# Side-chain swaps in a minibinder against isoleucyl-tRNA synthetase

Target, isoleucyl-tRNA synthetase (possibly a single domain): MENMNEQIEKFINDFVKEAIEKSDTYADAILYVNKIASLTELGQVIKKAIQDKIGEYALNSKIN

Starting design, a 92-residue minibinder: SESEKFNFVVAAYSAAKSVDVRELRANPGREVVKTFVIRGRTYRVRVRVRGDVLELEIEDDRGRRVRARVPVEIVLSKSAGALIAELAKNVQ

This is the structural model for those sequences.
């Protein structure tokens, strides 16, 4: 069982909430995350983590 | 490693969100210390404002130290995206 640390979870979820709030679709929310500056390797790691979380929300919604 | 750098960014973000940046700017000699546990490691973050810049010094429990600087206006914007983008660029 993987433990998500509370600080990491809040870090990711703060951007996820912003991206979803500012977008009409989950696909647009994933693109919104591109505003995380950077061609740096660290910036890409952070961007990917946030985009992955948005994708999880999309996959878990609209089941009904 | 990039995993350790990620934790430093999370610590910096958490500290920046936890402080009253307007109060720190009004009291430029004041330094606030915040402590976070991230993936089983303890991070101490020293936070102060110098002019229009929020300065953070992050020290892990192994004595590694990383510095970050963020424009105060980015913190005041309350945009998670802007703050994360700035930290991803500046935590090295």
């Amino acid at each position: 069982m993987e433990n998500m640390n509370e600080q990491i979870e809040k870090f990711i979820n703060d951007f996820v909430k912003e991206a979803i709030e500012k977008s009409d679709t989950y696909a647009d929310a994933i693109l919104y995350v591109n505003k995380i500056a950077s061609l740096t390797e660290l910036g890409q790691v952070i961007k990917k983590a946030i985009q992955d979380k948005i994708g999880e929300y999309a996959l878990n919604s609209k089941i009904n | 490693s990039e995993s350790e750098k990620f934790n430093f960014v999370v610590a910096a973000y958490s500290a920046a969100k936890s402080v009253d940046v307007r109060e720190l700017r009004a009291n430029p000699g004041r330094e606030v210390v915040k402590t976070f546990v991230i993936r089983g490691r303890t991070y101490r973050v020293r936070v102060r404002v110098r002019g229009d810049v929020l300065e953070l010094e992050i020290e892990d429990d192994r004595g590694r130290r990383v510095r970050a600087r963020v424009p105060v206006e980015i913190v005041l914007s309350k945009s998670a995206g802007a703050l994360i983008a700035e930290l991803a660029k500046n935590v090295q």

The site was a mostly helical surface on which the target's hydrophobic Ile8, Phe11, Phe15, Ile36, Leu42 and Ile46 lay alongside its polar Gln7 and acidic Asp14, Glu18 and Glu41. The binder met it with helices 1 and 4, strand 1 and adjoining loops. All structures and binding outcomes described here came from computation, not experiment. Each variant carried one swap in the binder and was compared with the working design, the best found up to that point.

## 1. R39D

Arg39, in a binder loop, rested against the target's Ile8. With aspartate in its place, predicted binding was essentially unchanged, and the swap was not kept. Asp39 only grazed the target's Asn5 and Ile8, suggesting that the arginine's contact contributed little.

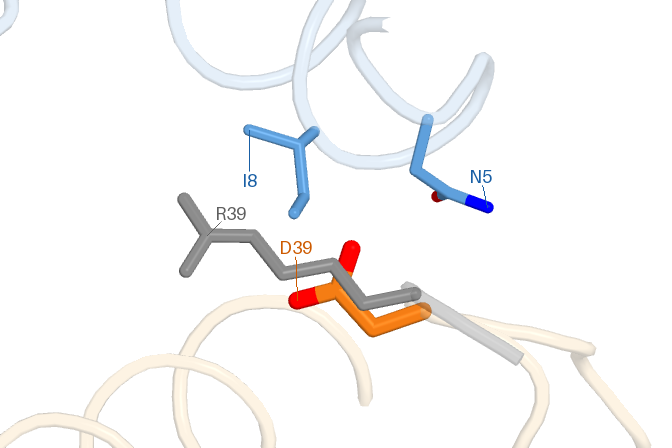
R39D beside target Asn5 and Ile8, with the old side chain gray, the new one orange and target residues blue. The close-ups each come from a single predicted structure, whose polar contacts are dashed; the description keeps to bonds found in a majority of the models.

## 2. A85L

Ala85 on binder helix 4 touched the target's Ile36. The leucine variant scored about the same, so alanine stayed. Leu85 reached the target's Ser38 as well as Ile36, but covering a small polar residue probably offered little hydrophobic gain.

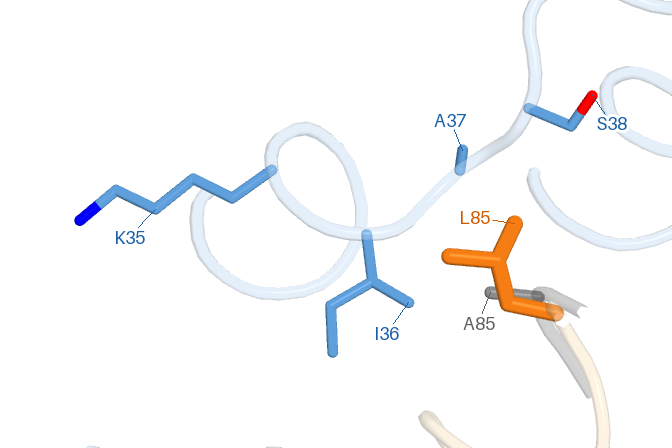
A85L with target Lys35, Ile36, Ala37 and Ser38.

## 3. Y13L

Tyr13 on binder helix 1 lay against the target's Phe11 and Asp14 and hydrogen-bonded to the latter. Leucine made the modelled interaction much weaker and was discarded. The complex could not be placed reliably; leucine lacks both the ring and the hydroxyl, and either loss could have mattered.

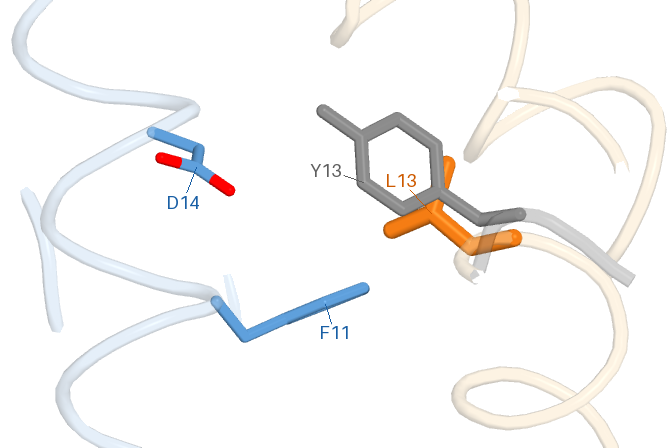
Y13L with target Phe11 and Asp14.

## 4. F36Y

Phe36 on binder strand 1 leaned on the target's Gln7. Adding a hydroxyl left predicted binding about level, and the working design stood. Tyr36 made the same contact, its hydroxyl apparently finding no partner.

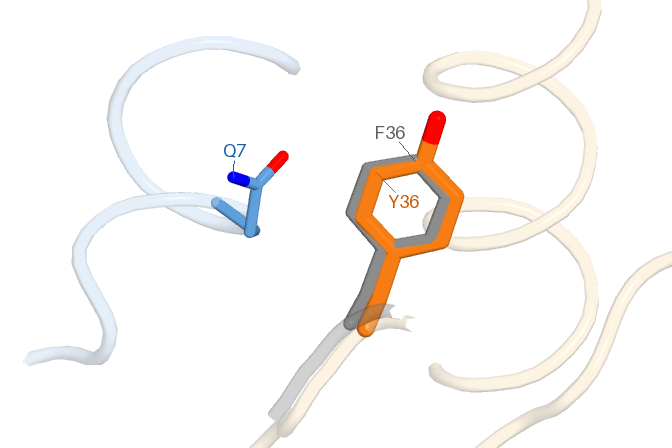
F36Y beside target Gln7.

## 5. Y13I

Isoleucine replaced the binder's Tyr13, which contacted the target's Phe11 and hydrogen-bonded to Asp14. This variant was far inferior by the score and was dropped. No dependable binding geometry emerged. Like leucine, isoleucine offers a carboxylate no side-chain hydrogen bond, a plausible cause.

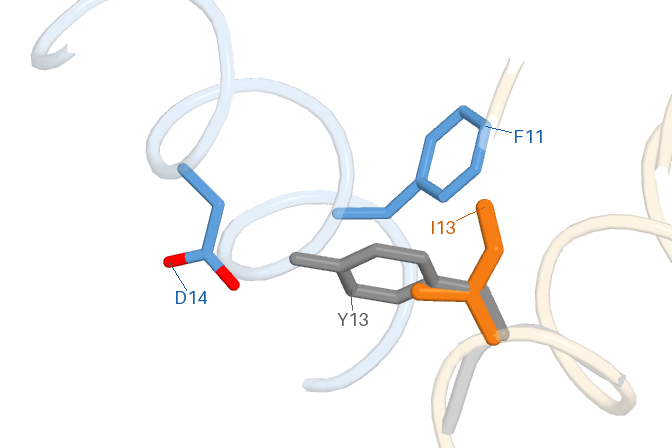
Y13I laid onto the earlier design's pose, with target Phe11 and Asp14.

## 6. A85Y

The binder's Ala85, next to the target's Ile36, became tyrosine. By the model, the variant was less likely to bind, and it was set aside. Its placement on the target was uncertain. Since leucine had been tolerated, the larger, rigid ring may have exceeded the available room.

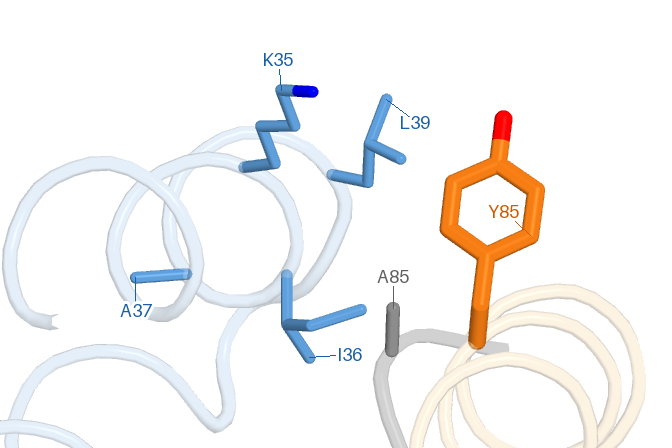
A85Y with target Lys35, Ile36, Ala37 and Leu39.

## 7. G81N

Gly81 on binder helix 4 hydrogen-bonded through its backbone to the target's Glu18. Asparagine made no appreciable difference to predicted binding and was not adopted. Asn81 kept that bond, touched the target's Phe15, Glu18 and Tyr32, and hydrogen-bonded to Tyr32. Meanwhile, binder Phe36 lost contact with target Gln7. The cost of stripping water from an amide may have offset the gains.

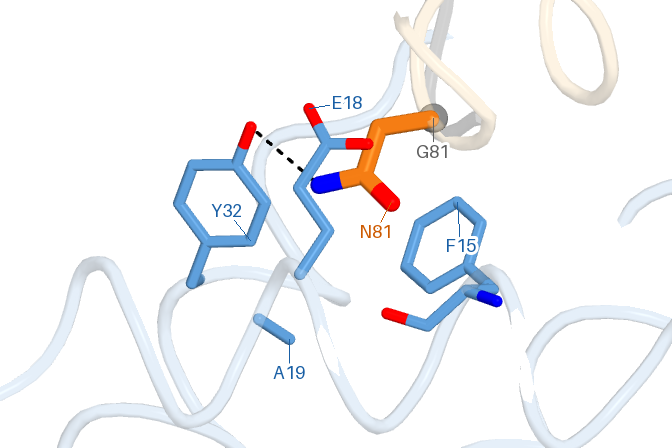
G81N with target Phe15, Glu18, Ala19 and Tyr32.

## 8. A88F

Ala88 on binder helix 4 made only glancing contact with the target's Thr40, Leu42, Gly43 and Ile46. Phenylalanine reduced predicted binding, so alanine remained. The model gave no trustworthy arrangement of the pair, perhaps because the gap was too shallow for a ring.

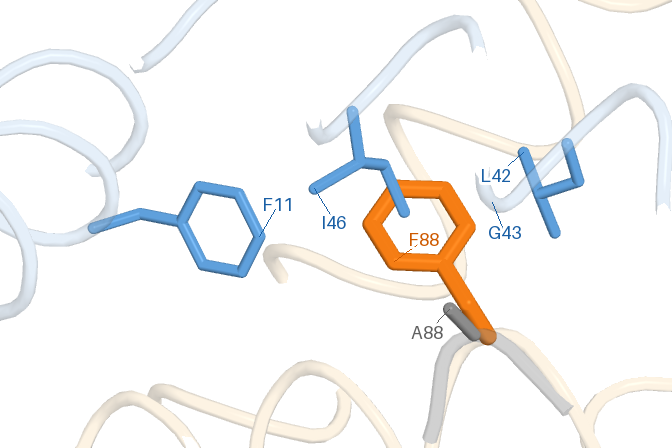
A88F laid onto the earlier design's pose, with target Phe11, Leu42, Gly43 and Ile46.

## 9. K17E

Lys17 on binder helix 1 just brushed the target's Asp14. After the charge reversal, the modelled interaction was about as strong as before, and lysine was retained. Glu17 formed a salt bridge with the target's Lys10 but sat near the like-charged Asp14, so attraction and repulsion probably cancelled.

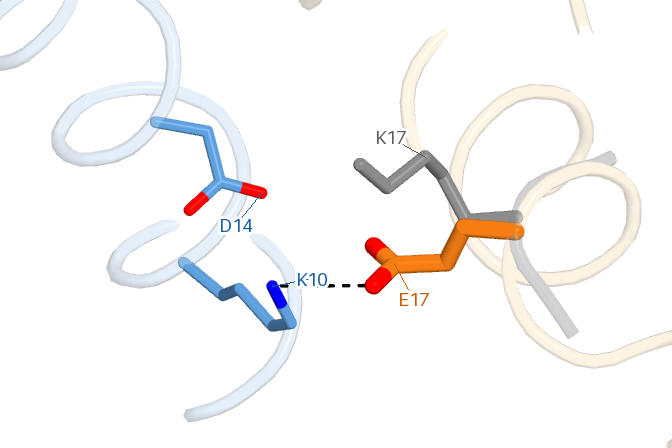
K17E with target Lys10 and Asp14.

## 10. I84W

Ile84 on binder helix 4 nestled against the target's Phe11, Phe15 and Ile36. The tryptophan variant was expected to be a weaker binder and was rejected. Its binding mode was unresolved; the indole was possibly too bulky for this patch, despite being hydrophobic.

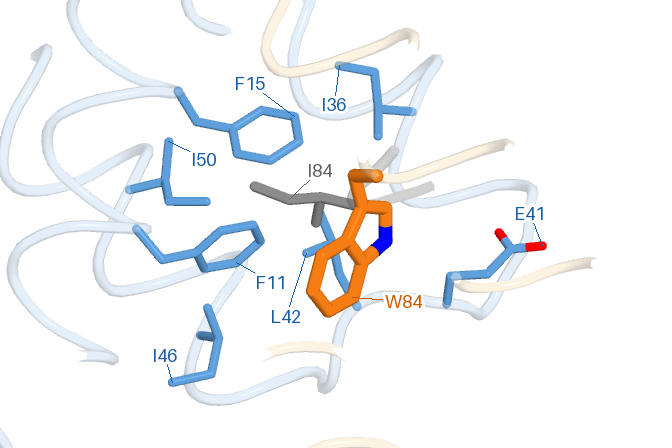
I84W among target residues including Phe11, Phe15, Ile36 and Ile46.

## 11. I84Q

Glutamine replaced the same isoleucine, facing the target's Phe11, Phe15 and Ile36. The score hardly moved, and Ile84 stayed. Gln84 still touched both phenylalanines and hydrogen-bonded to the backbone of Phe11, while binder Glu2 no longer rested on target Glu41. The new bond may have compensated for lost packing, and size seemed to matter more here than polarity.

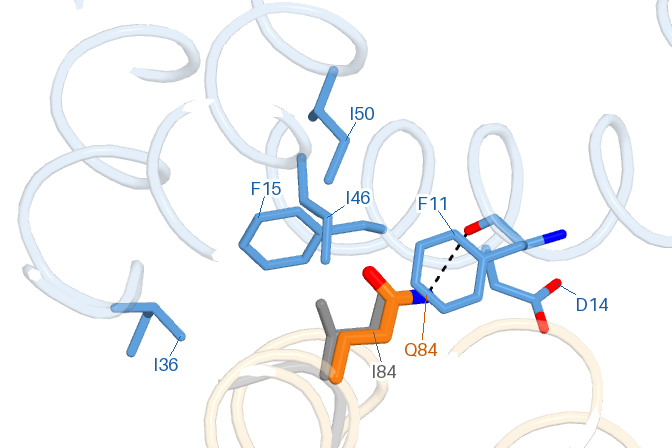
I84Q among target residues including Phe11, Asp14, Phe15 and Ile36.

## 12. V10P

Val10 on binder helix 1 sat against the target's Gln7, Ile8 and Phe11. With proline the modelled interaction got weaker, and the swap was abandoned. No reliable complex was obtained. Proline lacks a backbone amide hydrogen and may have distorted the helix.

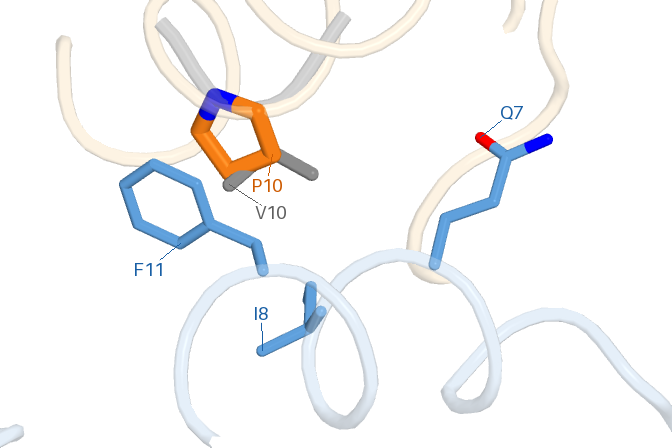
V10P with target Gln7, Ile8 and Phe11.

## 13. V10H

Histidine took the place of the binder's Val10 beside the target's Gln7, Ile8 and Phe11. Predicted binding was sharply reduced, so valine was kept. The variant had no well-defined position on the target; a larger, polar ring probably fitted poorly in this largely hydrophobic spot.

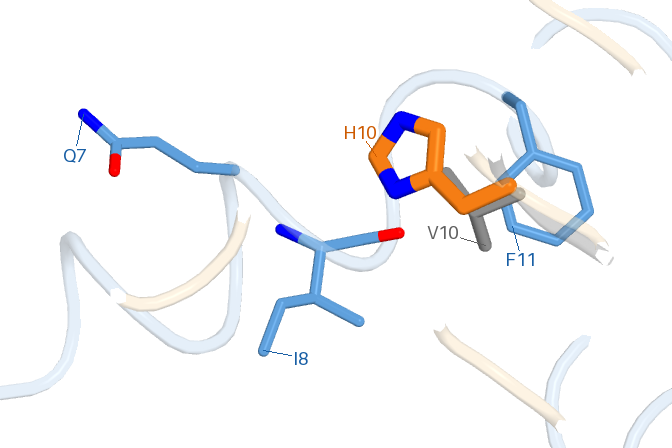
V10H with target Gln7, Ile8 and Phe11.

## 14. E2L

Glu2 on binder helix 1 lay against the target's Glu41, bringing negative charges together. Leucine improved predicted binding, and this variant became the working design. Leu2 contacted the target's Glu41, Leu42 and Val45, and binder Gln92 gained a hydrogen bond to target Thr40. Relief of repulsion and added hydrophobic packing both probably helped, though this swap could not separate them.

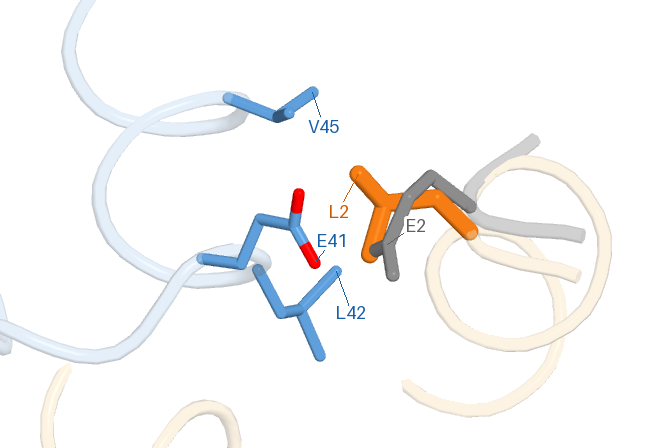
E2L with target Glu41, Leu42 and Val45.

## 15. Y13F

In the design now carrying Leu2, phenylalanine replaced Tyr13, which touched the target's Phe11 and hydrogen-bonded to Asp14. The variant was expected to be a much weaker binder and was discarded. Phe13 still met both residues, but the bond to Asp14 was gone, as was that between binder Gln92 and target Thr40. Because only the hydroxyl had been removed, its bond to Asp14 appeared central to tyrosine's role.

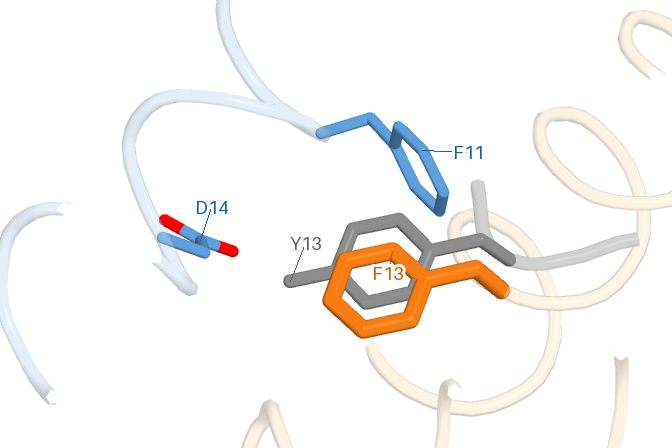
Y13F with target Phe11 and Asp14.

## 16. Y13K

Lysine was substituted for the binder's Tyr13, the partner of target Phe11 and Asp14. The model rated this variant far less likely to bind, and tyrosine remained. No convincing complex formed. Although lysine could in principle pair with Asp14, a flexible charged chain apparently could not replace a hydroxyl held on a rigid ring.

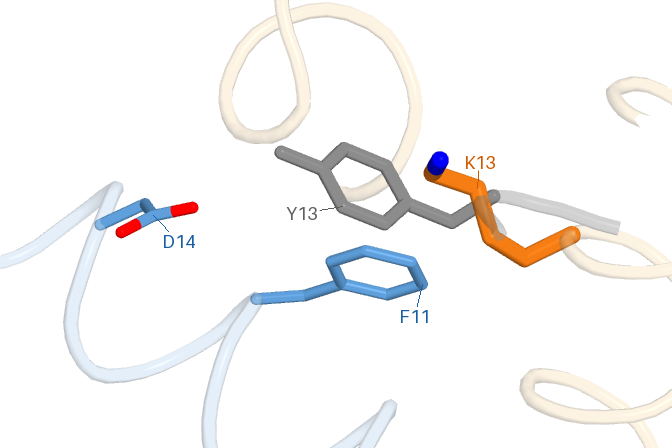
Y13K with target Phe11 and Asp14.

## 17. V10Y

The binder's Val10, in contact with the target's Gln7, Ile8 and Phe11, was changed to tyrosine. By the score the result was greatly inferior, and it was not carried forward. Its docking was uncertain, but together with histidine it suggested a space too tight for an aromatic ring.

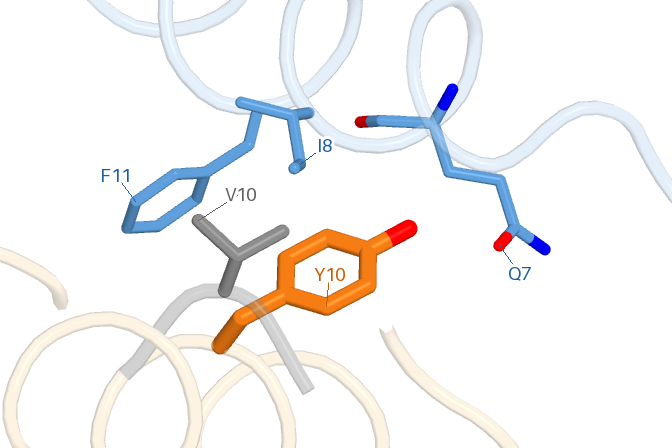
V10Y with target Gln7, Ile8 and Phe11.

## 18. F36R

Arginine replaced the binder's Phe36, which rested on the target's Gln7. The modelled interaction got stronger, and the swap joined E2L in the working design. Arg36 itself scarcely reached Gln7, but binder Lys17 now formed a salt bridge with target Asp14, while also nearing the like-charged Lys10. The benefit may have been indirect, or reflected added positive charge facing an acidic target; arginine's own contacts did not explain it.

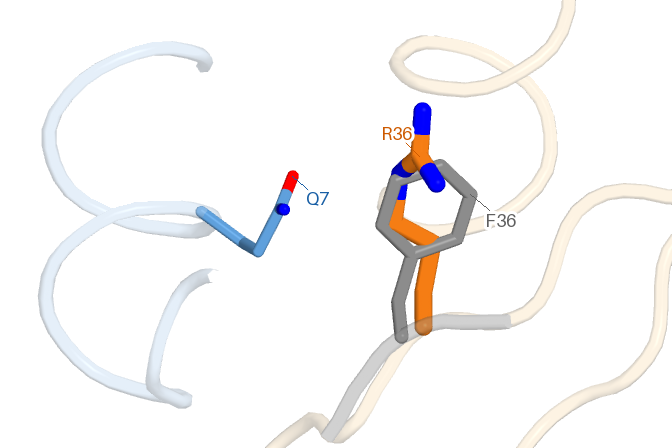
F36R beside target Gln7.

## 19. F8A

Phe8 on binder helix 1 had no persistent contact with the target. Trimming it to alanine reduced predicted binding, and phenylalanine was retained. Ala8 had no lasting contact either, so the interface offered no explanation. The ring may have supported the binder's own fold.

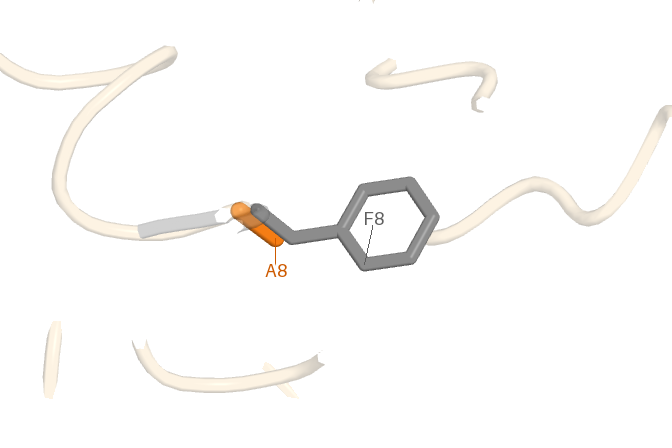
F8A, with no target residue near enough to be drawn.

## The final design

The best design carried E2L and F36R. It was far superior to the starting design by the score, and its interface was predicted with confidence.

Final sequence: SLSEKFNFVVAAYSAAKSVDVRELRANPGREVVKTRVIRGRTYRVRVRVRGDVLELEIEDDRGRRVRARVPVEIVLSKSAGALIAELAKNVQ

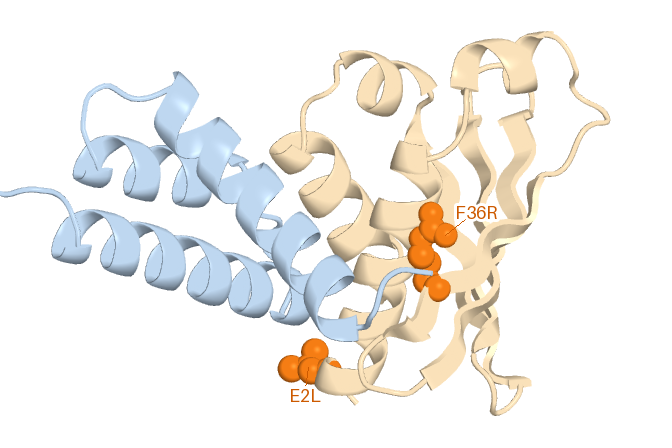
The final complex, with the target pale blue, the binder pale orange and the side chains changed by E2L and F36R as orange spheres.

## What this target wants from a binder

The predictions favored an interface carried by binder helices 1 and 4 around the target's Phe11. On helix 1, they called for tyrosine at position 13, with its hydroxyl bonded to target Asp14, and compact valine at position 10. At position 2, leucine against target Leu42 and Val45 was preferred to an acid beside Glu41. Binder Phe8 was worth keeping despite its lack of steady target contact.

On helix 4, where the binder's backbone bonded to target Glu18, the model accepted modest side chains: glycine or asparagine at 81, isoleucine or glutamine at 84, alanine or leucine at 85, and alanine at 88. Elsewhere in the binder, arginine was favored over phenylalanine at 36, while charge reversals at 17 and 39 were neutral in the starting design.

The predictions argued against replacing the binder's Tyr13, even with phenylalanine, against proline at position 10, and against aromatic rings at positions 10, 84, 85 and 88.